# A nanobody against a helix and strand edge of a bacterial monooxygenase

A tyrosine sits at the heart of this site, on a helix beside a stretch of beta strand. The target is a bacterial monooxygenase, possibly just one domain of it, and the binder is a nanobody (VHH).

Target sequence: MNNHLFIIARIFPKTEFFAQAKQAILSIVPNTLEEEGCLQFAVHEDGKCLFLYEEWRSQEDLEKHYTMPYIAPIFEAYKEWLKEPVEINKLERLV

Starting nanobody: QWQLVESGGGLVQAGGSLRLSCTASGFALSKFTSGWYRQTAGNEREWVALILRSGRTEYADSVKGRFTISRDNAKNTVYLQMNSLKPEDTAVYYCTALTLDWEERELYFYWGQGTPVTVSS

Computed backbone of the complex, before any changes:
């Protein structure tokens, strides 16, 4: 019985780095959607934050995603760009 | 204070073997996904190998069959056994450790300082 992982990540850039942070996430979407463990990867914004709704086959697959060469360097850049660390919320699907 | 310390790098002849070690302090590697990257001058860091919390391993195509990642939880250490080394394996090798903390709603992703490996012909 597969127990899919649902998350929403909130990325809160400093105002001067919002465009860079957005472009970095948009640039990795094609590679992310090709990952076997990625079932959904949807990027939204409200003008202040980026919100990534994600569905993964497992937590291990999400952790593997974070180690990918196109992802790991972005987290280093985010230390400079973000107002707060990325907030990662585990969700339970209700409907 | 958390820390990852690599060791075991050096100069080795082509066809030879080398074992890299990465010891963690301040956290337990058994609770982390660990891995190795490498970087040649002027290039981006290249993923090499990964060991998941479950012990499942994955390798870049360029090293499959030659490199083996393993973890010793009692020593809080992850290893990269590198066999049949080629000049193309010359790089600085970096250890990584990653975990998700759902209560804190944070990703923790640590990097070591790197250990240089030179493979001579």
């Amino acid at each position: 019985m597969n127990n899919h992982l649902f998350i929403i990540a909130r990325i809160f850039p400093k105002t001067e780095f919002f465009a860079q942070a957005k472009q970095a996430i948009l640039s990795i979407v094609p590679n992310t959607l090709e990952e076997e463990g990625c079932l959904q990867f949807a990027v939204h914004e409200d003008g202040k934050c980026l919100f990534l709704y994600e569905e993964w086959r497992s937590q291990e697959d999400l952790e593997k995603h974070y180690t990918m060469p196109y992802i790991a360097p972005i987290f280093e850049a985010y230390k400079e760009w973000l107002k707060e660390p990325v907030e990662i919320n585990k969700l339970e699907r209700l409907v | 204070q958390w820390q990852l310390v690599e060791s075991g790098g050096g100069l080795v002849q082509a066809g030879g073997s080398l074992r890299l070690s990465c010891t963690a302090s301040g956290f337990a590697l058994s609770k982390f996904t660990s891995g190795w990257y490498r970087q040649t001058a002027g290039n981006e860091r290249e993923w090499v190998a990964l060991i998941l919390r479950s012990g499942r391993t994955e390798y870049a195509d360029s090293v499959k069959g030659r490199f083996t990642i393993s973890r010793d939880n009692a020593k809080n250490t992850v290893y990269l056994q590198m066999n049949s080394l080629k000049p193309e394996d010359t790089a600085v090798y970096y250890c990584t450790a990653l975990t998700l903390d759902w209560e804190e709603r944070e990703l923790y992703f640590y990097w070591g300082q790197g250990t240089p490996v030179t493979v001579s012909s």

All structures and effects on binding described here come from computation, not experiment. Numbering runs sequentially along each chain rather than by an antibody scheme.

The tyrosine is target Y66. At the start, the binder's CDR3 covers it and reaches the target strand from E87 to K90, while CDR1, CDR2 and the framework meet the target from E60 to P69. Each step alters the baseline, meaning the best design so far.

## CDR2 and the charged helix face

Step 1 changes R to N at position 56 in CDR2. The arginine forms a salt bridge with target D61 but lies near the like charge of target K64. In predicted binding, the change leaves the binder about on par with the baseline, and it is not kept. N56 only grazes target E60. Losing an attraction and a repulsion together may roughly cancel out.

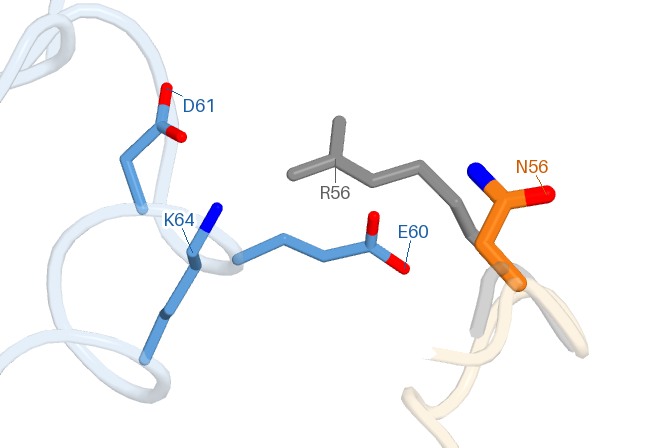
R to N at position 56 near target E60, D61 and K64, with the old side chain gray, the new one orange and target residues blue. In every panel, a dashed line is a polar contact in that particular model; the text goes by what most predictions agree on, which may be fewer bonds.

Step 2 changes R to H at position 56, replacing the same arginine beside target D61 and K64. Predicted binding is about flat, so the baseline stays. H56 has no stable target contact. Elsewhere, binder Y37 meets target A72 and binder R45 pairs with target E76, while binder L50 leaves target K64 and T67. Gains and losses again seem to balance.

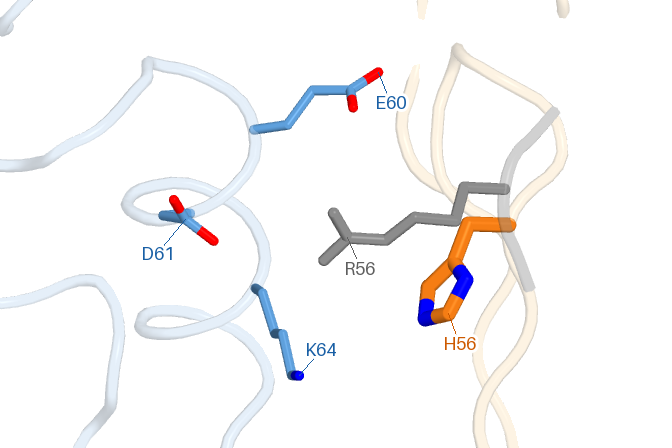
R to H at position 56, with target E60, D61 and K64.

Step 3 changes L to P at position 52 in CDR2, where the leucine rests against target E60. The computed effect on binding is neutral, and leucine stays. P52 also rests against that glutamate, suggesting that a compact ring can supply what the leucine does.

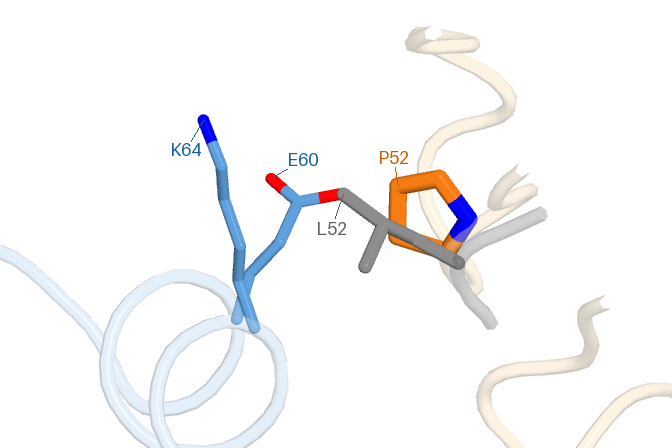
L to P at position 52, with target E60 and K64.

## CDR3 across the helices and strand

Step 4 changes L to I at position 98, where the leucine lies against target E63 and Y66. The variant is predicted to be less able to bind and is dropped. I98 touches the same partners, and binder Y37 gains packing and a backbone hydrogen bond with target M68. The contacts do not explain the loss, though branching nearer the backbone may fit less comfortably here.

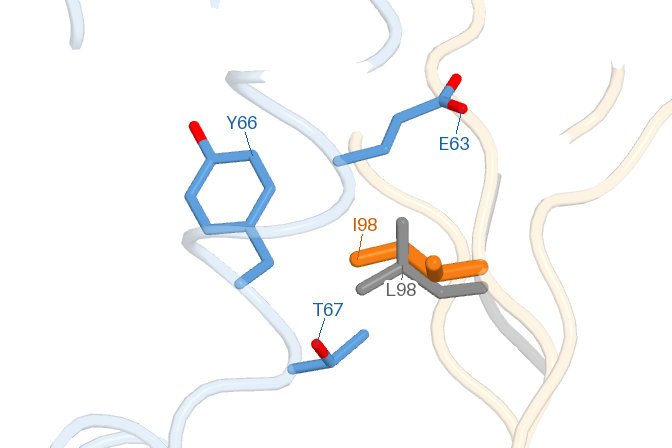
L to I at position 98, with target E63, Y66 and T67.

Step 5 changes R to W at position 105. The arginine lies along target E87 and forms a salt bridge with it, pairs backbone to backbone with target I88, and hydrogen bonds to target N89. In modelled binding, the change makes the binder far inferior to the baseline, and it is discarded. The variant cannot be placed reliably, so its contacts are unknown. A bulky, rigid ring may be a poor substitute for a flexible polar chain along this strand.

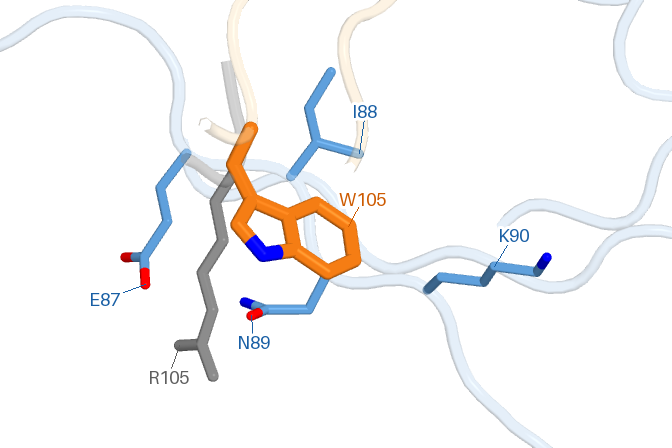
R to W at position 105, with target E87, I88, N89 and K90.

Step 6 changes F to H at position 109, where the phenylalanine packs against target F75. Predicted binding is down, and the baseline holds. H109 scarcely reaches that ring, although binder R53 gains packing with target E63 and binder R56 a salt bridge with target E60. The more polar histidine probably makes a poorer partner for a hydrophobic patch.

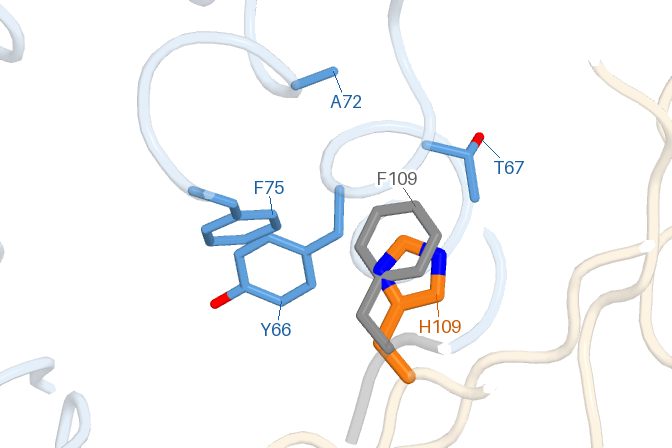
F to H at position 109, with target Y66, T67, A72 and F75.

Step 7 changes R to I at position 105, replacing the arginine that engages target E87, I88 and N89. The computed effect on binding is strongly detrimental, and arginine stays. I105 merely brushes target I88, with no backbone bond. Binder L100 loses target I88 and binder W102 loses target N89, although the backbone of binder L100 gains bonds to target Q59 and E63. A short, branched, nonpolar side chain seems to loosen the loop's hold on the strand.

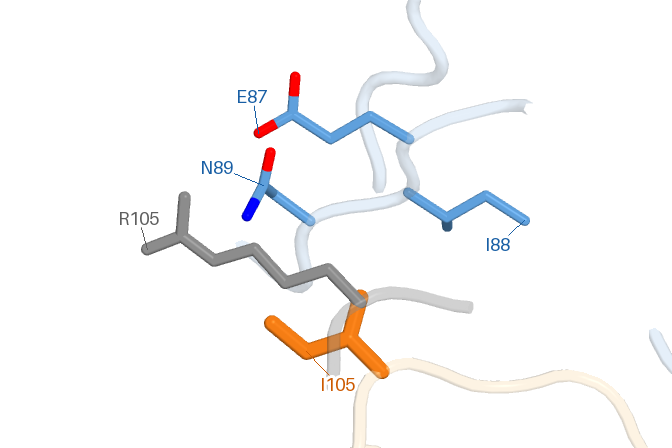
R to I at position 105, with target E87, I88 and N89.

## The flanks at target E60 and P85

Step 8 changes L to Y at position 52, returning to the leucine against target E60. The variant is predicted to be better able to bind and becomes the baseline. Y52 keeps that contact, while in the framework binder R45 gains target P69 and binder W47 gains target K64 and M68. Hydrogen bonds from binder Y37 to the target T67 backbone and from the binder S54 backbone to target E60 disappear. Since proline is neutral here, the gain may come from the larger ring shifting how the nanobody sits.

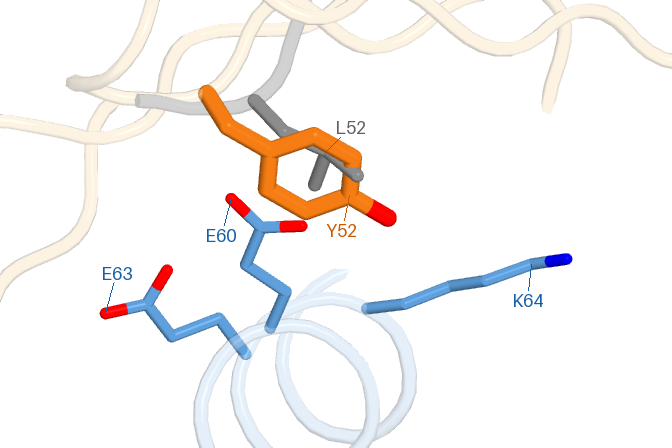
L to Y at position 52, with target E60, E63 and K64.

Step 9 changes E to R at position 106 in CDR3, where the glutamate only skims target P85, V86 and I88. In predicted binding, the change makes the binder superior to the baseline, and it is carried forward with Y52. R106 packs against target P85. Its longer chain probably supplies the reach, and removing a negative charge near target E87 may also help, though no new salt bridge appears.

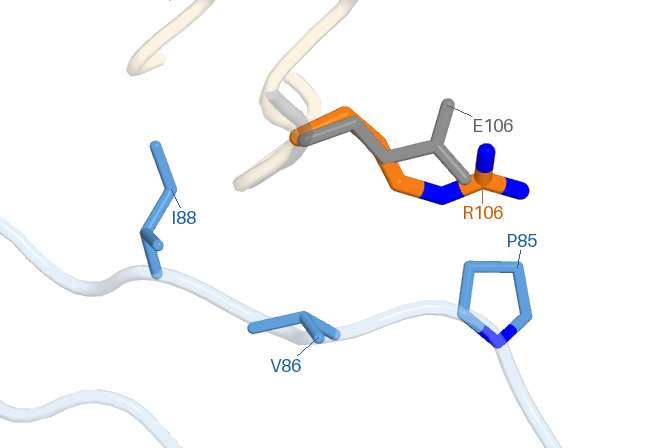
E to R at position 106, with target P85, V86 and I88.

## The middle of CDR3 and the target sheet

Step 10 changes W to L at position 102. The tryptophan nestles among target L5, I7, Q59, I88, N89 and K90, and hydrogen bonds to that glutamine. Predicted binding is sharply down, so tryptophan stays. L102 retains only target K90, and new backbone bonds from binder L100 to target Q59 and E63 do not compensate. The likely reason is that leucine has neither the breadth of the indole ring nor its hydrogen bond donor.

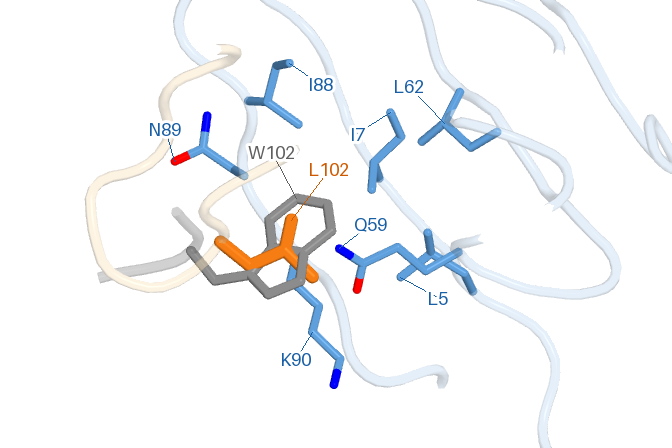
W to L at position 102, with target L5, I7, Q59, L62, I88, N89 and K90.

Step 11 changes R to W at position 105, now with binder Y52 and R106 present. The arginine still engages target E87, I88 and N89. The modelled effect on binding is strongly detrimental, and the change is dropped. W105 keeps the backbone bond to target I88 and leans on target N89, but loses the hydrogen bond to that asparagine and its hold on target E87. Binder L98 also leaves target Y66. Backbone pairing alone appears insufficient.

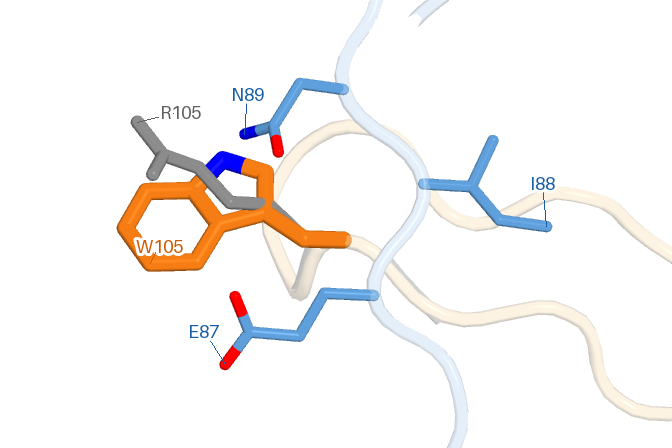
R to W at position 105, with target E87, I88 and N89.

Step 12 changes L to P at position 100, where the leucine contacts target Q59, L62, Y66 and I88. The variant is expected to be about as able to bind, and the baseline stands. P100 meets target Q59 and E63. Binder W102 trades packing on target Q59 for target L62, binder Y37 gains target T67, and binder R105 loses its salt bridge. Neighbors seem to make up for what proline leaves uncovered.

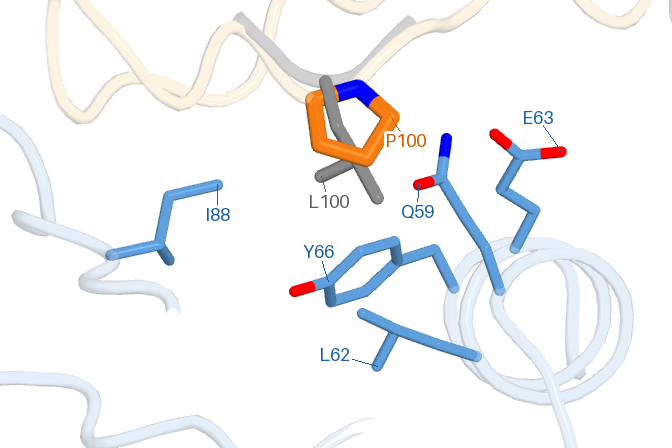
L to P at position 100, with target Q59, L62, E63, Y66 and I88.

## The acidic helix face and the aromatic patch

Step 13 changes R to Y at position 56, where the arginine now forms a salt bridge with target E60. In computed binding, the change makes the binder inferior to the baseline, and it is not kept. Y56 hardly touches the glutamate. Binder W47 loses target M68, while binder Y37 gains packing and a backbone bond with target T67. Unlike in steps 1 and 2, removing the arginine relieves no evident repulsion, which may explain the cost, though tyrosine's bulk could also matter.

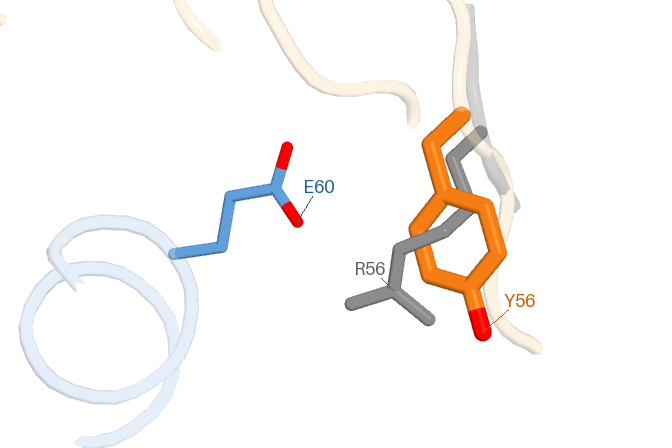
R to Y at position 56, with target E60.

Step 14 changes R to K at position 105, L to I at position 107 and F to L at position 109. The arginine engages target E87, I88 and N89, the leucine target Y66 and F75, and the phenylalanine target T67 and F75. Predicted binding is up, and all three changes enter the baseline.

K105 lies along target E87 and N89 and keeps the hydrogen bonds to target I88 and N89, without the salt bridge. I107 adds target V86 and I88 to the leucine's partners, and L109 keeps target F75. Binder Y37 gains packing and hydrogen bonds with target T67, while binder L50 loses that threonine and binder W47 loses target M68. Wider hydrophobic packing with intact strand pairing is a plausible cause, but no single change can take the credit.

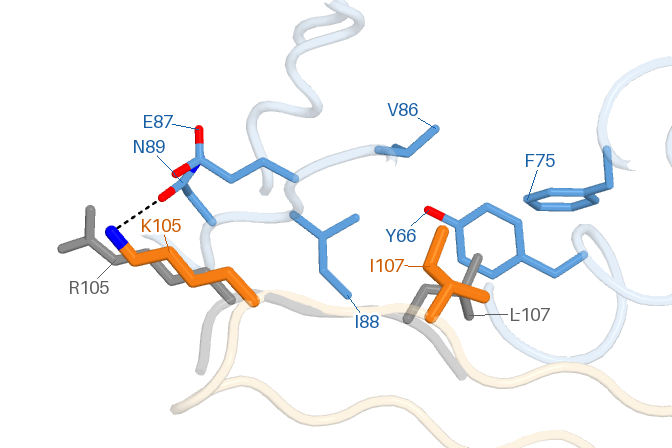
R to K at position 105 and L to I at position 107, with target Y66, F75, V86, E87, I88 and N89.

Step 15 changes L to I at position 100, where the leucine now touches target Q59, L62, E63, Y66 and I88. The predicted effect on binding is neutral, and leucine stays. I100 keeps target L62, Y66 and I88, while binder I107 loses target V86. Together with the proline result, this suggests that the position accepts several nonpolar shapes.

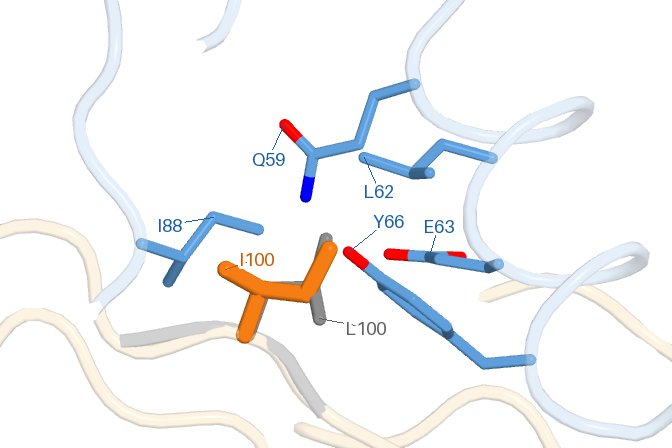
L to I at position 100, with target Q59, L62, E63, Y66 and I88.

Step 16 changes R to T at position 53 in CDR2. The arginine pairs with target E63 in the starting design but has no lasting target contact in this baseline. The variant is predicted to be about as able to bind and is not adopted. T53 makes no lasting contact either, so there is probably little to gain or lose.

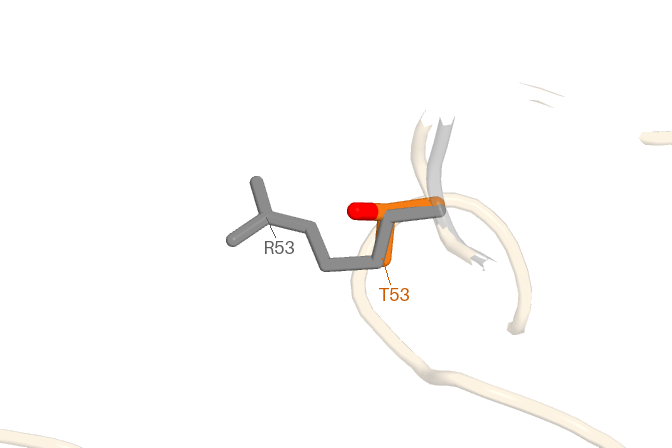
R to T at position 53, with no target residue near enough to draw.

## The whole interface

The best design is the baseline from step 14, which is predicted to bind far better than the start and has a confidently modelled interface. It carries L to Y at position 52, R to K at 105, E to R at 106, L to I at 107 and F to L at 109.

Final nanobody: QWQLVESGGGLVQAGGSLRLSCTASGFALSKFTSGWYRQTAGNEREWVALIYRSGRTEYADSVKGRFTISRDNAKNTVYLQMNSLKPEDTAVYYCTALTLDWEEKRIYLYWGQGTPVTVSS

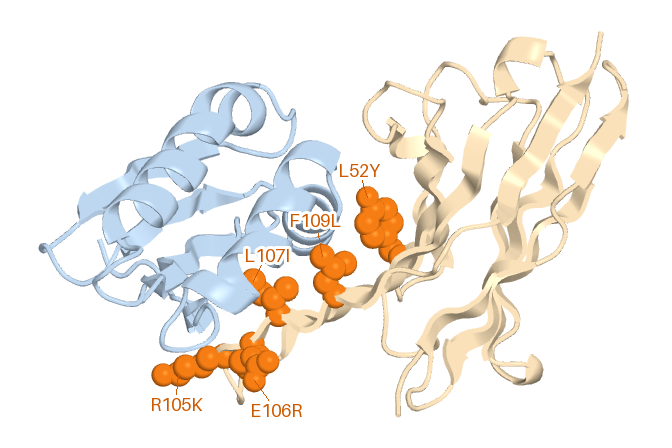
The final complex, with the target pale blue, the binder pale orange and side chains that differ from the start as orange spheres.

The predictions favor a CDR3 that spans the target's helices and strand edge. Binder position 102 favors tryptophan, reaching from target Q59 to the sheet. Position 105 favors a long, flexible, positive side chain, with backbone pairing to target I88 and a hydrogen bond to target N89; the salt bridge appears dispensable. Around target Y66 and F75, the favored binder residues are nonpolar: L98, I107 and L109, the last two tested only together with K105. Position 100 accepts leucine, isoleucine or proline.

On the flanks, the predictions favor binder R106 against target P85, and binder Y52 and R56 against target E60, while position 53 appears tolerant. They most strongly disfavor leucine at binder position 102 and tryptophan or isoleucine at 105, followed by isoleucine at 98, histidine at 109 and tyrosine at 56.